# Shaping an antibody against an ArsR/SmtB transcription factor

A tyrosine on one of the target's helices is the landmark of this site, with several antibody side chains gathered around its ring. The target is an ArsR/SmtB family transcription factor from an unclassified Paraflavitalea, possibly just one domain of it, and the binder is an antibody Fv. All structures and binding outcomes here are predictions from computed models, not measurements.

Target: MRRDVYQAIADPTRRQIIALLSQQTLSLNGVAEHFSVSRPAISRHIKILRQCGLIRIRQQGRERYCEASLYPLQQVVDWAGQYNSNSADQVTPPSGFSPDLPLLLLLPES

Starting antibody: VH: EVQLVESGGGLVKPGGSLKLSCAASGFPLRLQGTSWVRQSPEKRLEWVAEVFAITGNTYYPDTLTGRFTISRDNAKNTLYLEMTSLRSEDTAMYYCASYLPLTDYWGQGTLVTVSA VL: DIVMTQSPSSLAVSVGEKVTMSCRSSQSLYYSSDDDNELAWFQQKPGQSPKMLIYWGSKRYSGVPDRFTGSGSGTDFTLTISSVQAEDLAVYYCKQDGDNQTFGGGTKLEIK

The predicted pose of the binder on its target:
Amino acid sequence: MRRDVYQAIADPTRRQIIALLSQQTLSLNGVAEHFSVSRPAISRHIKILRQCGLIRIRQQGRERYCEASLYPLQQVVDWAGQYNSNSADQVTPPSGFSPDLPLLLLLPES
Amino acid sequence: EVQLVESGGGLVKPGGSLKLSCAASGFPLRLQGTSWVRQSPEKRLEWVAEVFAITGNTYYPDTLTGRFTISRDNAKNTLYLEMTSLRSEDTAMYYCASYLPLTDYWGQGTLVTVSA
Amino acid sequence: DIVMTQSPSSLAVSVGEKVTMSCRSSQSLYYSSDDDNELAWFQQKPGQSPKMLIYWGSKRYSGVPDRFTGSGSGTDFTLTISSVQAEDLAVYYCKQDGDNQTFGGGTKLEIK
């Protein structure tokens, strides 16, 4: 199942990967060199970020390169921004979002 | 609302040059990769160029390397395609498009006709 | 470049019928590092720009009706429309972006 953007950015390592890839395009090995966690853990983080659209992977020669593709963060910006508006703008949250829904999205289906 | 609006198409003679523009609104071009895709009169689609989102790296198919240059002005939120040494087979509708997984945006196209 | 071959080039069906169209690549589009296929399907209605229907071989783009199904892996991919509607009149293109990007030649669907 595709992970949502909120779940993807909840992890501090994944936020650091996004920050790194916002400065340069790197192979999976290139990303892993910046972190002390295991190579399989970095690979799993990359997959989570890709599945929510925050990273694109592209073949160049023999290597697969990661690039930050951060437009999906717009939904997070919009969600948080509704709470910075005056009270008239905050009558209803954006479609499909509320402060309580992130907890429900993390629960397994019974 | 996201909009991509191409402009700069027209009639040009073989060997000529043309610069296309794509003005984007509701969608910062720096956040997601954007491409030029052309469609021939025979309705074949061909990817022509891409600029990556944040890094701004550019990519081209081998067949077009050296004749076409994609560029992006983040302050104007505008994508460009500079075409040189135009040939009759470059006649096509040129679309500005951002069609990465999970987000798919296309303009309406601008027509380029290369003929004597 | 990876060559994409679509078949048939055109077909005509009645509303409510099932349609299947094929896309074949000259090289595998499955990348184990990504654990997905780098294949998308696009629909282009008359007078309109293309729009994405399917990405990663089988995932429906947001808002695409359930009657559209992408399947296959590696080199052989299929787009199925389980019950064709009048508004499905279009040309359907597959596209790979495993190495550069290339489109198939399209399958034109007509409604009788």
């Amino acid at each position: 199942m595709r992970r949502d953007v909120y779940q993807a950015i909840a992890d501090p390592t994944r936020r650091q990967i996004i920050a790194l890839l916002s400065q340069q395009t790197l192979s999976l090995n290139g990303v892993a060199e910046h972190f002390s966690v295991s190579r399989p853990a970095i690979s799993r983080h990359i997959k989570i970020l890709r599945q929510c659209g925050l990273i694109r992977i592209r073949q160049q020669g023999r290597e697969r390169y990661c690039e930050a593709s951060l437009y999906p963060l717009q939904q997070v910006v919009d969600w948080a921004g509704q709470y910075n508006s005056n009270s008239a703008d905050q009558v209803t949250p954006p479609s499909g979002f509320s402060p309580d829904l992130p907890l429900l999205l993390l629960l397994p289906e019974s | 609302e996201v909009q991509l609006v191409e402009s700069g198409g027209g009639l040009v003679k073989p060997g000529g040059s043309l610069k296309l523009s794509c003005a984007a609104s509701g969608f910062p071009l720096r956040l997601q990769g954007t491409s030029w895709v052309r469609q021939s009169p025979e309705k074949r689609l061909e990817w022509v160029a891409e600029v990556f989102a944040i890094t701004g790296n550019t990519y081209y198919p081998d067949t077009l390397t050296g004749r076409f240059t994609i560029s992006r002005d983040n302050a104007k939120n505008t994508l460009y395609l500079e075409m040189t040494s135009l040939r009759s087979e470059d006649t096509a509708m040129y679309y500005c498009a951002s069609y990465l997984p999970l987000t798919d945006y296309w303009g309406q196209g601008t027509l380029v006709t290369v003929s004597a | 470049d990876i060559v994409m071959t679509q078949s048939p080039s055109s077909l005509a069906v009645s509303v409510g019928e099932k349609v299947t169209m094929s896309c074949r690549s000259s090289q595998s589009l499955y990348y184990s590092s990504d654990d997905d296929n780098e294949l998308a399907w696009f629909q282009q209605k008359p007078g309109q720009s293309p729009k994405m229907l399917i990405y990663w071989g089988s995932k429906r783009y947001s808002g695409v009706p359930d009657r559209f199904t992408g399947s296959g892996s590696g080199t052989d991919f299929t787009l199925t429309i389980s019950s064709v509607q009048a508004e499905d009149l279009a040309v359907y293109y597959c596209k790979q972006d495993g190495d550069n990007q290339t489109f198939g030649g399209g399958t034109k669907l007509e409604i009788k």

H: and L: mark the antibody's heavy and light chains, each numbered sequentially rather than by an antibody scheme. Residues without a prefix are the target's.

At the start, CDR-H1 and CDR-H3 surround that tyrosine, Y71, while CDR-H2 meets the strand residues R56, R58 and E67. Acidic residues in CDR-L1 face K47, R50 and R64. Each variant is made from the incumbent, the best design so far, and compared with it.

## 1. Positions L:33 and L:36

How do S to E at position L:33 and D to Y at position L:36 affect binding? The variant probably outperforms the starting design, and it becomes the incumbent.

Both sit in CDR-L1. L:S33 only grazes R64, whereas L:E33 lies loosely near L28 and R39. L:Y36 trades a salt bridge with R50 for packing against it, and L:D34 takes over the bridge while giving up its own to R64. L:D35 loses its bridge to K47. R50 gets both a ring and a countercharge, a plausible benefit, though neither mutation is tested alone.

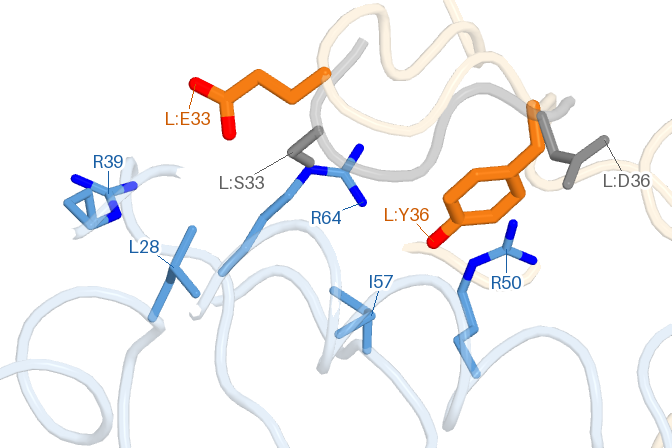
D to Y at L:36 and S to E at L:33 near R39, R50 and R64, with old side chains gray, new ones orange and target residues blue. Here and below, any dashes link polar atoms that lie close in one sampled model; some don't hold up in repeat predictions, and the text doesn't count them.

## 2. Position H:103

Would T to F at position H:103 strengthen the grip on the target? No, predicted binding stays roughly where it is, and the incumbent stands.

This CDR-H3 residue packs against Y71 as either threonine or phenylalanine. Elsewhere, H:Q32 gains a hydrogen bond to S69 and L:D97 a salt bridge with R56, while L:D34 stops packing on R50. The larger ring appears to fit without adding much by itself.

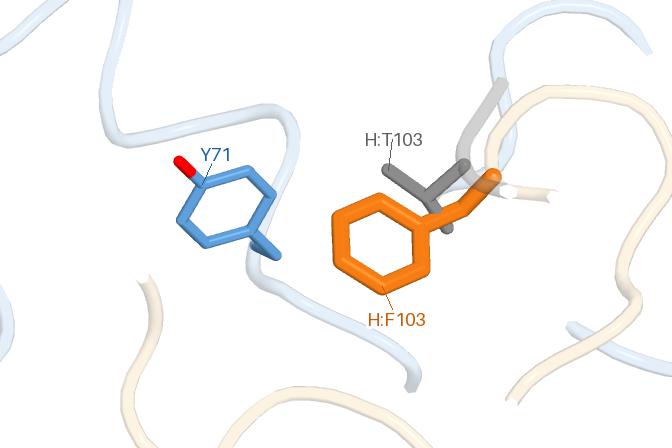
T to F at H:103 beside Y71.

## 3. Positions H:100 and L:34

Is the interaction likely to be reinforced by L to I at position H:100 and D to R at position L:34? No, it is likely to be severely undermined, and both are dropped.

The variant yields no reliable pose. H:L100, in CDR-H3, only brushes R56 and S69, but L:D34 packs against K47 and R50 and pairs with R50's charge. Arginine there would put a positive charge beside two others. Repulsion is a reasonable inference, although the two mutations are not separated.

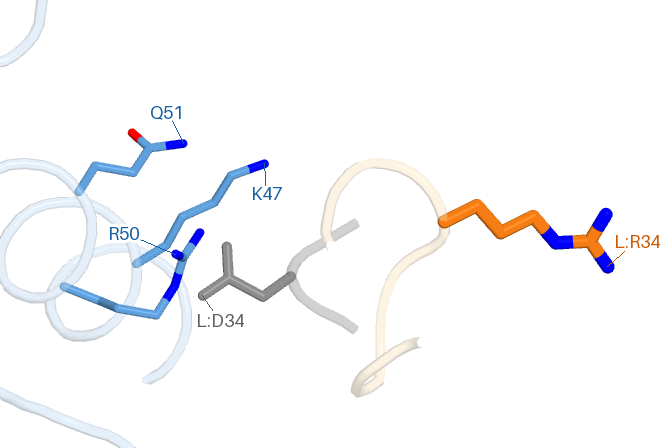
D to R at L:34, laid onto the earlier design's pose, with K47, R50 and Q51.

## 4. Position H:32

Does Q to S at position H:32 make the antibody stick better? No, predicted binding is far worse, so glutamine stays.

H:Q32, in CDR-H1, lies against Y71, while the shorter serine scarcely reaches Y71 or S69. H:Y59 also stops packing on E67, and a new salt bridge between L:D97 and R56 does not compensate. This position seems to need enough length to cover the tyrosine.

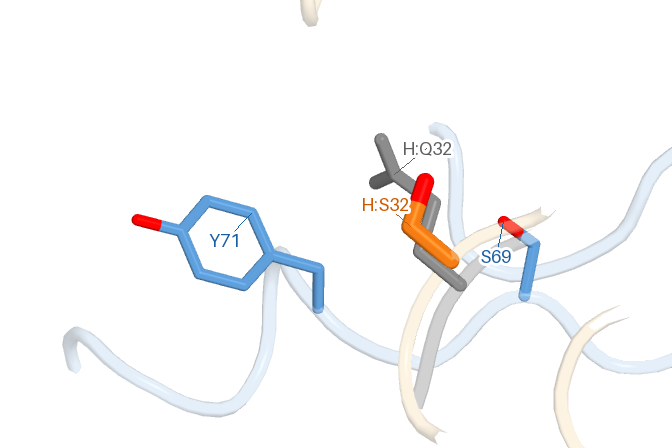
Q to S at H:32 near S69 and Y71.

## 5. Positions H:59 and L:97

Would Y to G at position H:59 and D to L at position L:97 disrupt binding? Yes, the prediction is much poorer, and neither is kept.

H:Y59, in CDR-H2, packs against R58 and E67 and hydrogen-bonds to E67. Glycine can supply none of those side-chain contacts. L:D97, in CDR-L3, has only slight contact with R56, but leucine removes a negative charge near that arginine. Either loss could matter, and the variant has no dependable pose to inspect.

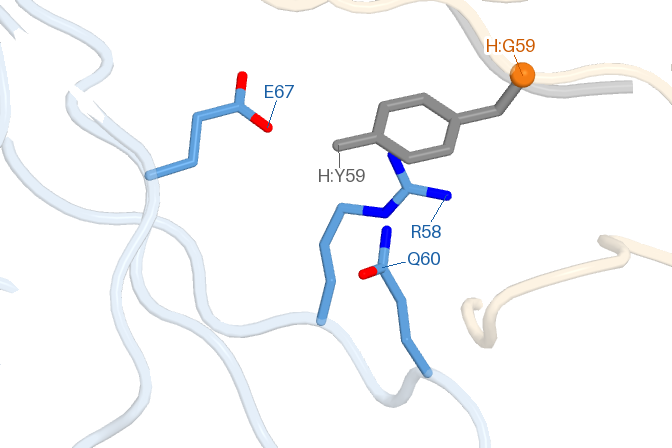
Y to G at H:59 with R58, Q60 and E67.

## 6. Positions H:103 and L:38

Do T to F at position H:103 and E to D at position L:38 sacrifice binding strength? No, predicted strength improves, and both enter the new incumbent.

H:F103 again packs on Y71, and the backbone of H:G26 gains a hydrogen bond to that tyrosine. In CDR-L1, the shorter L:D38 keeps the salt bridge with R64. Since phenylalanine alone changes little in variant 2, the aspartate appears to make the difference, either by itself or in concert with the ring.

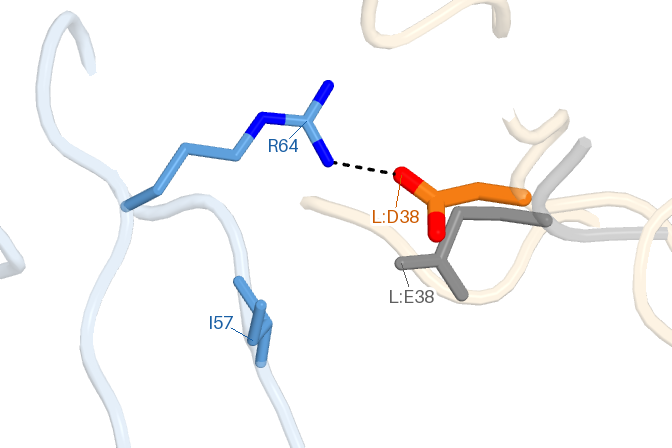
E to D at L:38 near I57 and R64.

## 7. Positions H:30 and H:104

How does a variant with R to Y at position H:30 and D to L at position H:104 compare? It probably falls far below the incumbent and is set aside.

H:R30, in CDR-H1, merely skims the target's L107, and its replacement makes no lasting contact. H:104, in CDR-H3, makes none before or after. Yet H:G26 and H:P28 both lose hold of Y71, even as H:L100 moves onto it from R56. The two charged residues may support the loops' shapes, which would make the effect indirect.

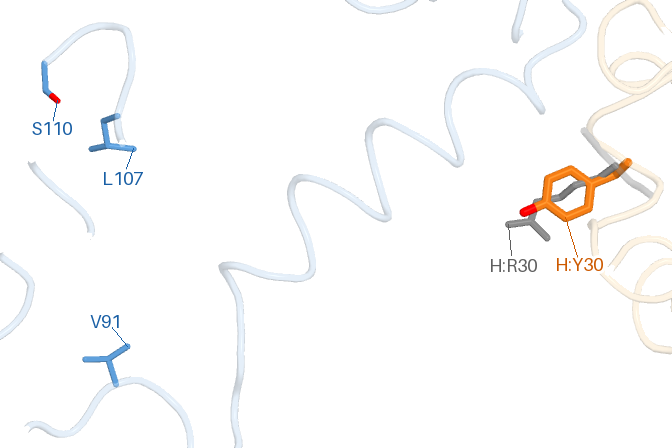
R to Y at H:30 with the target's V91, L107 and S110.

## 8. Position H:100

Would L to V at position H:100 tighten the grip? No, the modelled binding is about the same, and leucine remains.

Both side chains pack against R56, so the smaller hydrophobic residue seems sufficient. In CDR-H2, H:I54 gains packing on A68 while H:N57 loses its hydrogen bond to T25.

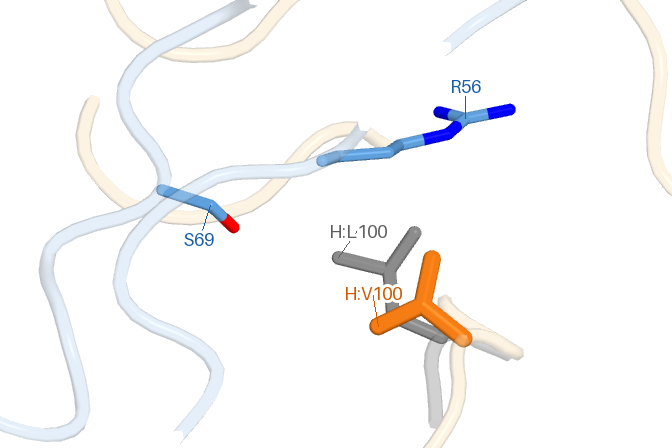
L to V at H:100 near R56 and S69.

## 9. Positions L:30 and L:55

Are Y to W at position L:30 and Y to F at position L:55 likely to reinforce the interaction? No, they likely weaken it, and the incumbent holds.

L:Y30, in CDR-L1, has a marginal contact with R64 that tryptophan lacks. The framework position L:55 has no stable target contact with either ring. These small differences do not explain the decline.

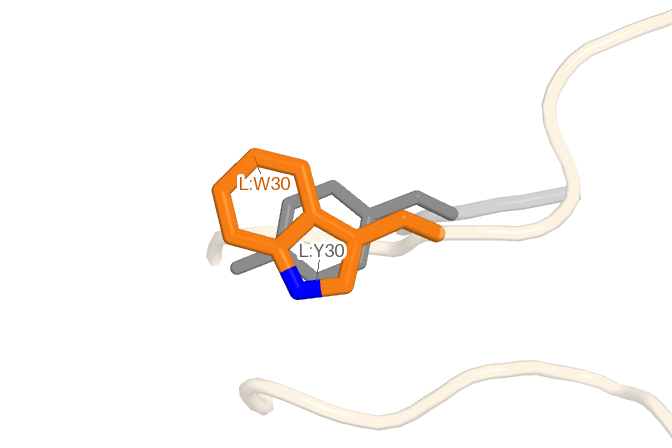
Y to W at L:30, with no target residue close enough to be drawn.

## 10. Positions H:52 and L:31

Do F to S at position H:52 and Y to N at position L:31 help the antibody stick? No, predicted binding is essentially level, so neither is adopted.

In CDR-H2, serine gives up most of phenylalanine's contact with E67. In CDR-L1, asparagine loses tyrosine's packing on I57 but still lies against R64 and adds a hydrogen bond to it. L:D38 loses its bridge to that same arginine. Gains and losses may be cancelling.

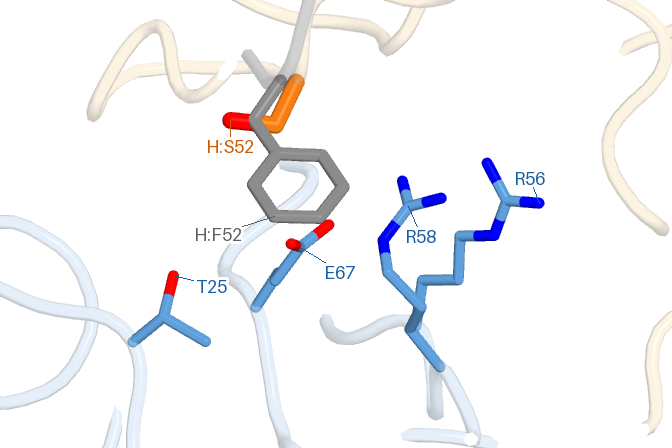
F to S at H:52 with T25, R56, R58 and E67.

## 11. Position H:52

Would F to Q at position H:52 disrupt binding? No, it looks undisturbed in the model, but without a gain the incumbent keeps phenylalanine.

Glutamine preserves the packing on E67 and hydrogen-bonds to both E67 and T25. Against that, H:N57 loses its own bond to T25, and H:E50 comes close to the like-charged E67. A polar side chain can apparently stand in for the ring here.

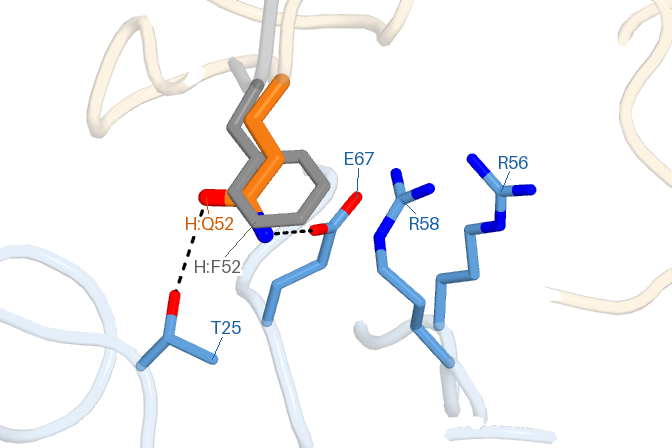
F to Q at H:52 among T25, R56, R58 and E67.

## 12. Positions H:27 and H:53

Do F to L at position H:27 and A to K at position H:53 cost binding strength? Yes, the predicted cost is large, and both are discarded.

H:L27, in CDR-H1, still packs against Y71. In CDR-H2, alanine sits lightly by A68 and S69, whereas lysine presses on S69. CDR-H3 gains packing on Y71 and P72, but hydrogen bonds from H:G26 to Y71 and from L:E33 to S43 disappear. Crowding at H:53 is one possible cause, and loss of the ring at H:27 is another.

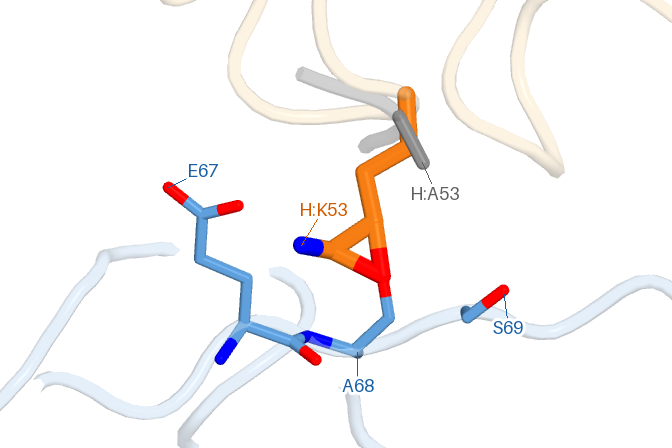
A to K at H:53 beside E67, A68 and S69.

## 13. Positions H:100 and H:103

What do L to N at position H:100 and F to Q at position H:103 do to binding? The variant probably underperforms the incumbent, which stays.

Both mutations make CDR-H3 more polar. H:N100 leaves R56 and only grazes S69, while H:Q103 still packs on Y71. L:Y36 gains a hydrogen bond to R64. Less hydrophobic burial could explain the drop, but it cannot be assigned to either position.

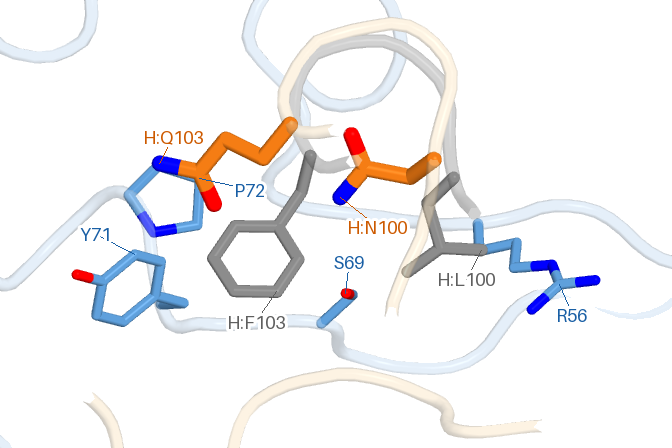
L to N at H:100 and F to Q at H:103 with R56, S69, Y71 and P72.

## 14. Position H:53

Would A to G at position H:53 strengthen the grip? Yes, binding is predicted to be stronger, and this variant becomes the incumbent.

Alanine lightly touches A68 and S69, and glycine only A68. Other contacts also vanish: the salt bridge from H:E50 to R58, and the packing of H:I54 on S22 and H:L100 on R56. The contacts therefore do not account for the gain. Glycine may relieve a tight fit or let CDR-H2 adopt a more comfortable backbone shape.

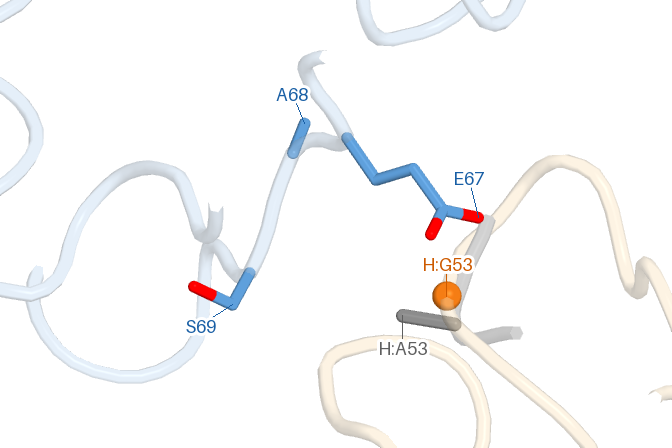
A to G at H:53 next to E67, A68 and S69.

## 15. Position H:52

Is F to L at position H:52 likely to reinforce the interaction? No, it likely undermines it, so phenylalanine is retained.

In this incumbent, H:F52 spans R56, E67 and S69, while leucine packs only on E67. H:Y59 loses both its packing and its hydrogen bond to E67, and H:N57 lets go of T25. H:E50 regains R58 but nears E67. Since serine and glutamine are tolerated in the earlier background, the cause may be these disturbed neighbours rather than a strict need for a ring.

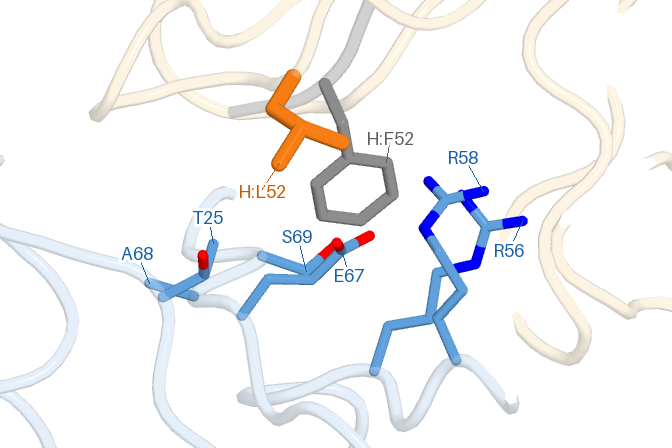
F to L at H:52 with T25, R56, E67 and S69.

## 16. Positions H:52 and H:53

Do F to Y at position H:52 and G to M at position H:53 improve adhesion to the target? No, predicted binding falls sharply, and neither is carried forward.

Tyrosine keeps the packing on R56 and E67 and adds a hydrogen bond to R56, while methionine finds no consistent partner. The pose shifts: despite new salt bridges to R56 and R58, H:G26 and H:P28 leave Y71 and L:D34 loses its backbone bond to K47. Bulk at H:53 is a plausible cause, though it is not isolated.

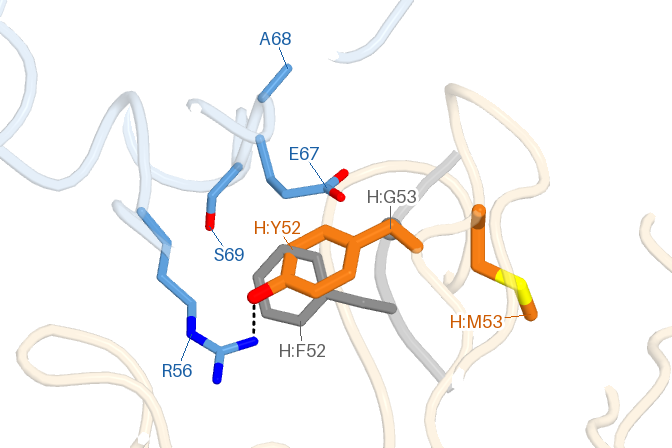
F to Y at H:52 and G to M at H:53 with R56, E67, A68 and S69.

## 17. Positions H:31 and H:53

Would L to P at position H:31 and G to P at position H:53 disrupt binding? Yes, severe disruption is predicted, and the incumbent is unchanged.

No trustworthy pose emerges. H:L31, in CDR-H1, packs against L70 and Y71 and forms a backbone-to-backbone hydrogen bond with L70. Proline has no amide hydrogen to donate and restricts the backbone, so it could spoil that pairing. At H:53, near A68, it also replaces the most flexible residue with the most rigid.

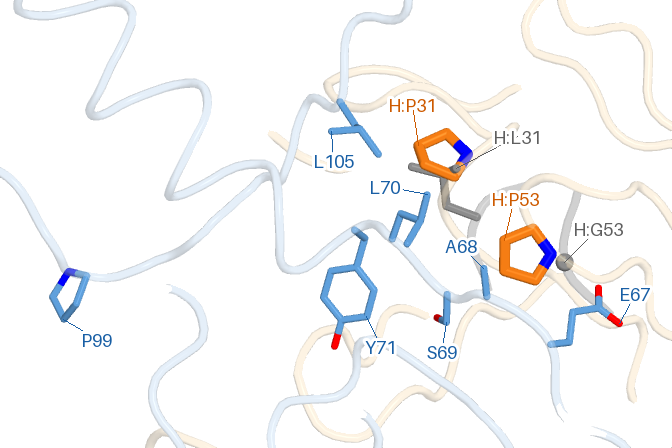
L to P at H:31 and G to P at H:53 with A68, S69, L70 and Y71.

## 18. Positions H:54 and H:100

Do I to R at position H:54 and L to Y at position H:100 sacrifice strength? No, predicted strength is preserved, though not raised, and the incumbent stands.

H:I54, in CDR-H2, only skirts S22 and L70, and arginine adds an equally faint contact with Q23. H:100 exchanges a light touch on S69 for one on R56. Both seem peripheral in this background. H:G26 and H:P28 lose their Y71 contacts here too, so that loss need not lower predicted binding.

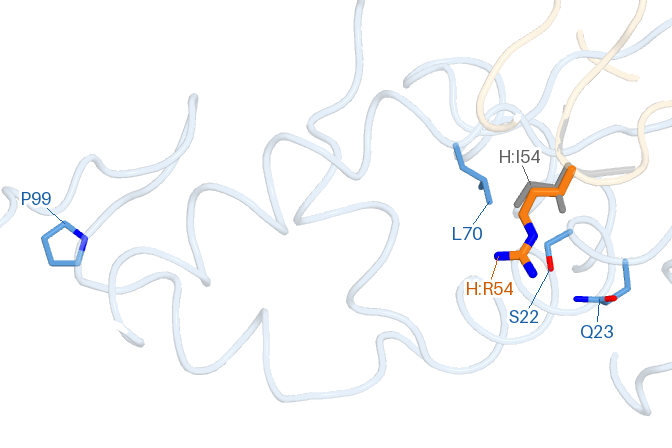
I to R at H:54 near S22, Q23 and L70.

## What this target wants

The best design is variant 14, with a confidently modelled interface and far better predicted binding than the start. It carries S to E at L:33, D to Y at L:36, E to D at L:38, A to G at H:53 and T to F at H:103.

Final antibody: VH: EVQLVESGGGLVKPGGSLKLSCAASGFPLRLQGTSWVRQSPEKRLEWVAEVFGITGNTYYPDTLTGRFTISRDNAKNTLYLEMTSLRSEDTAMYYCASYLPLFDYWGQGTLVTVSA VL: DIVMTQSPSSLAVSVGEKVTMSCRSSQSLYYSEDDYNDLAWFQQKPGQSPKMLIYWGSKRYSGVPDRFTGSGSGTDFTLTISSVQAEDLAVYYCKQDGDNQTFGGGTKLEIK

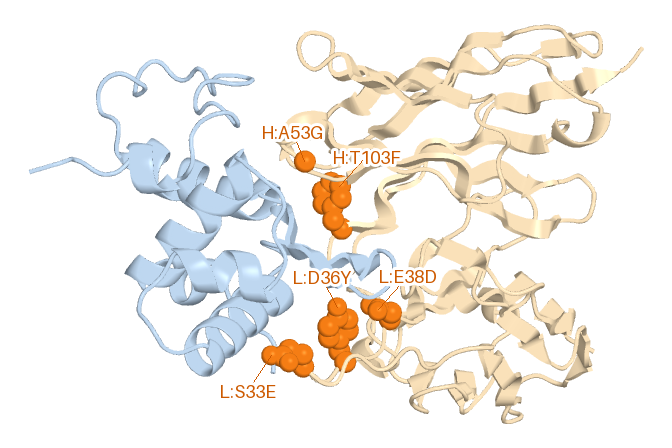
The whole final complex, with the target pale blue, the binder pale orange and side chains that differ from the start as orange spheres.

The predictions favor a well-enclosed Y71, covered by H:F27, H:P28, H:L31, H:Q32 and H:F103, with the backbone of H:L31 paired to L70. The clearest evidence is at H:32, where glutamine far outdoes serine.

Along the strands, they favor glycine at H:53, with H:F52 spanning R56, E67 and S69, H:Y59 holding R58 and E67, and H:E50 pairing with R56. Glutamine at H:52 and valine at H:100 are tolerated, at least while H:53 is alanine.

On the basic patch, they favor acids mixed with rings. L:E33 pairs with R39, L:D34 with R50 and L:D38 with R64, while L:Y36 and L:W56 pack against R50 and L:Y31 against R64.

The models argue against shortening H:32 and against leucine at H:52. With less certainty, because these mutations come in pairs, they also disfavor bulk or proline at H:53, proline at H:31, positive charge at L:34, glycine at H:59, polar residues at both H:100 and H:103, and removing the charges at H:30 and H:104.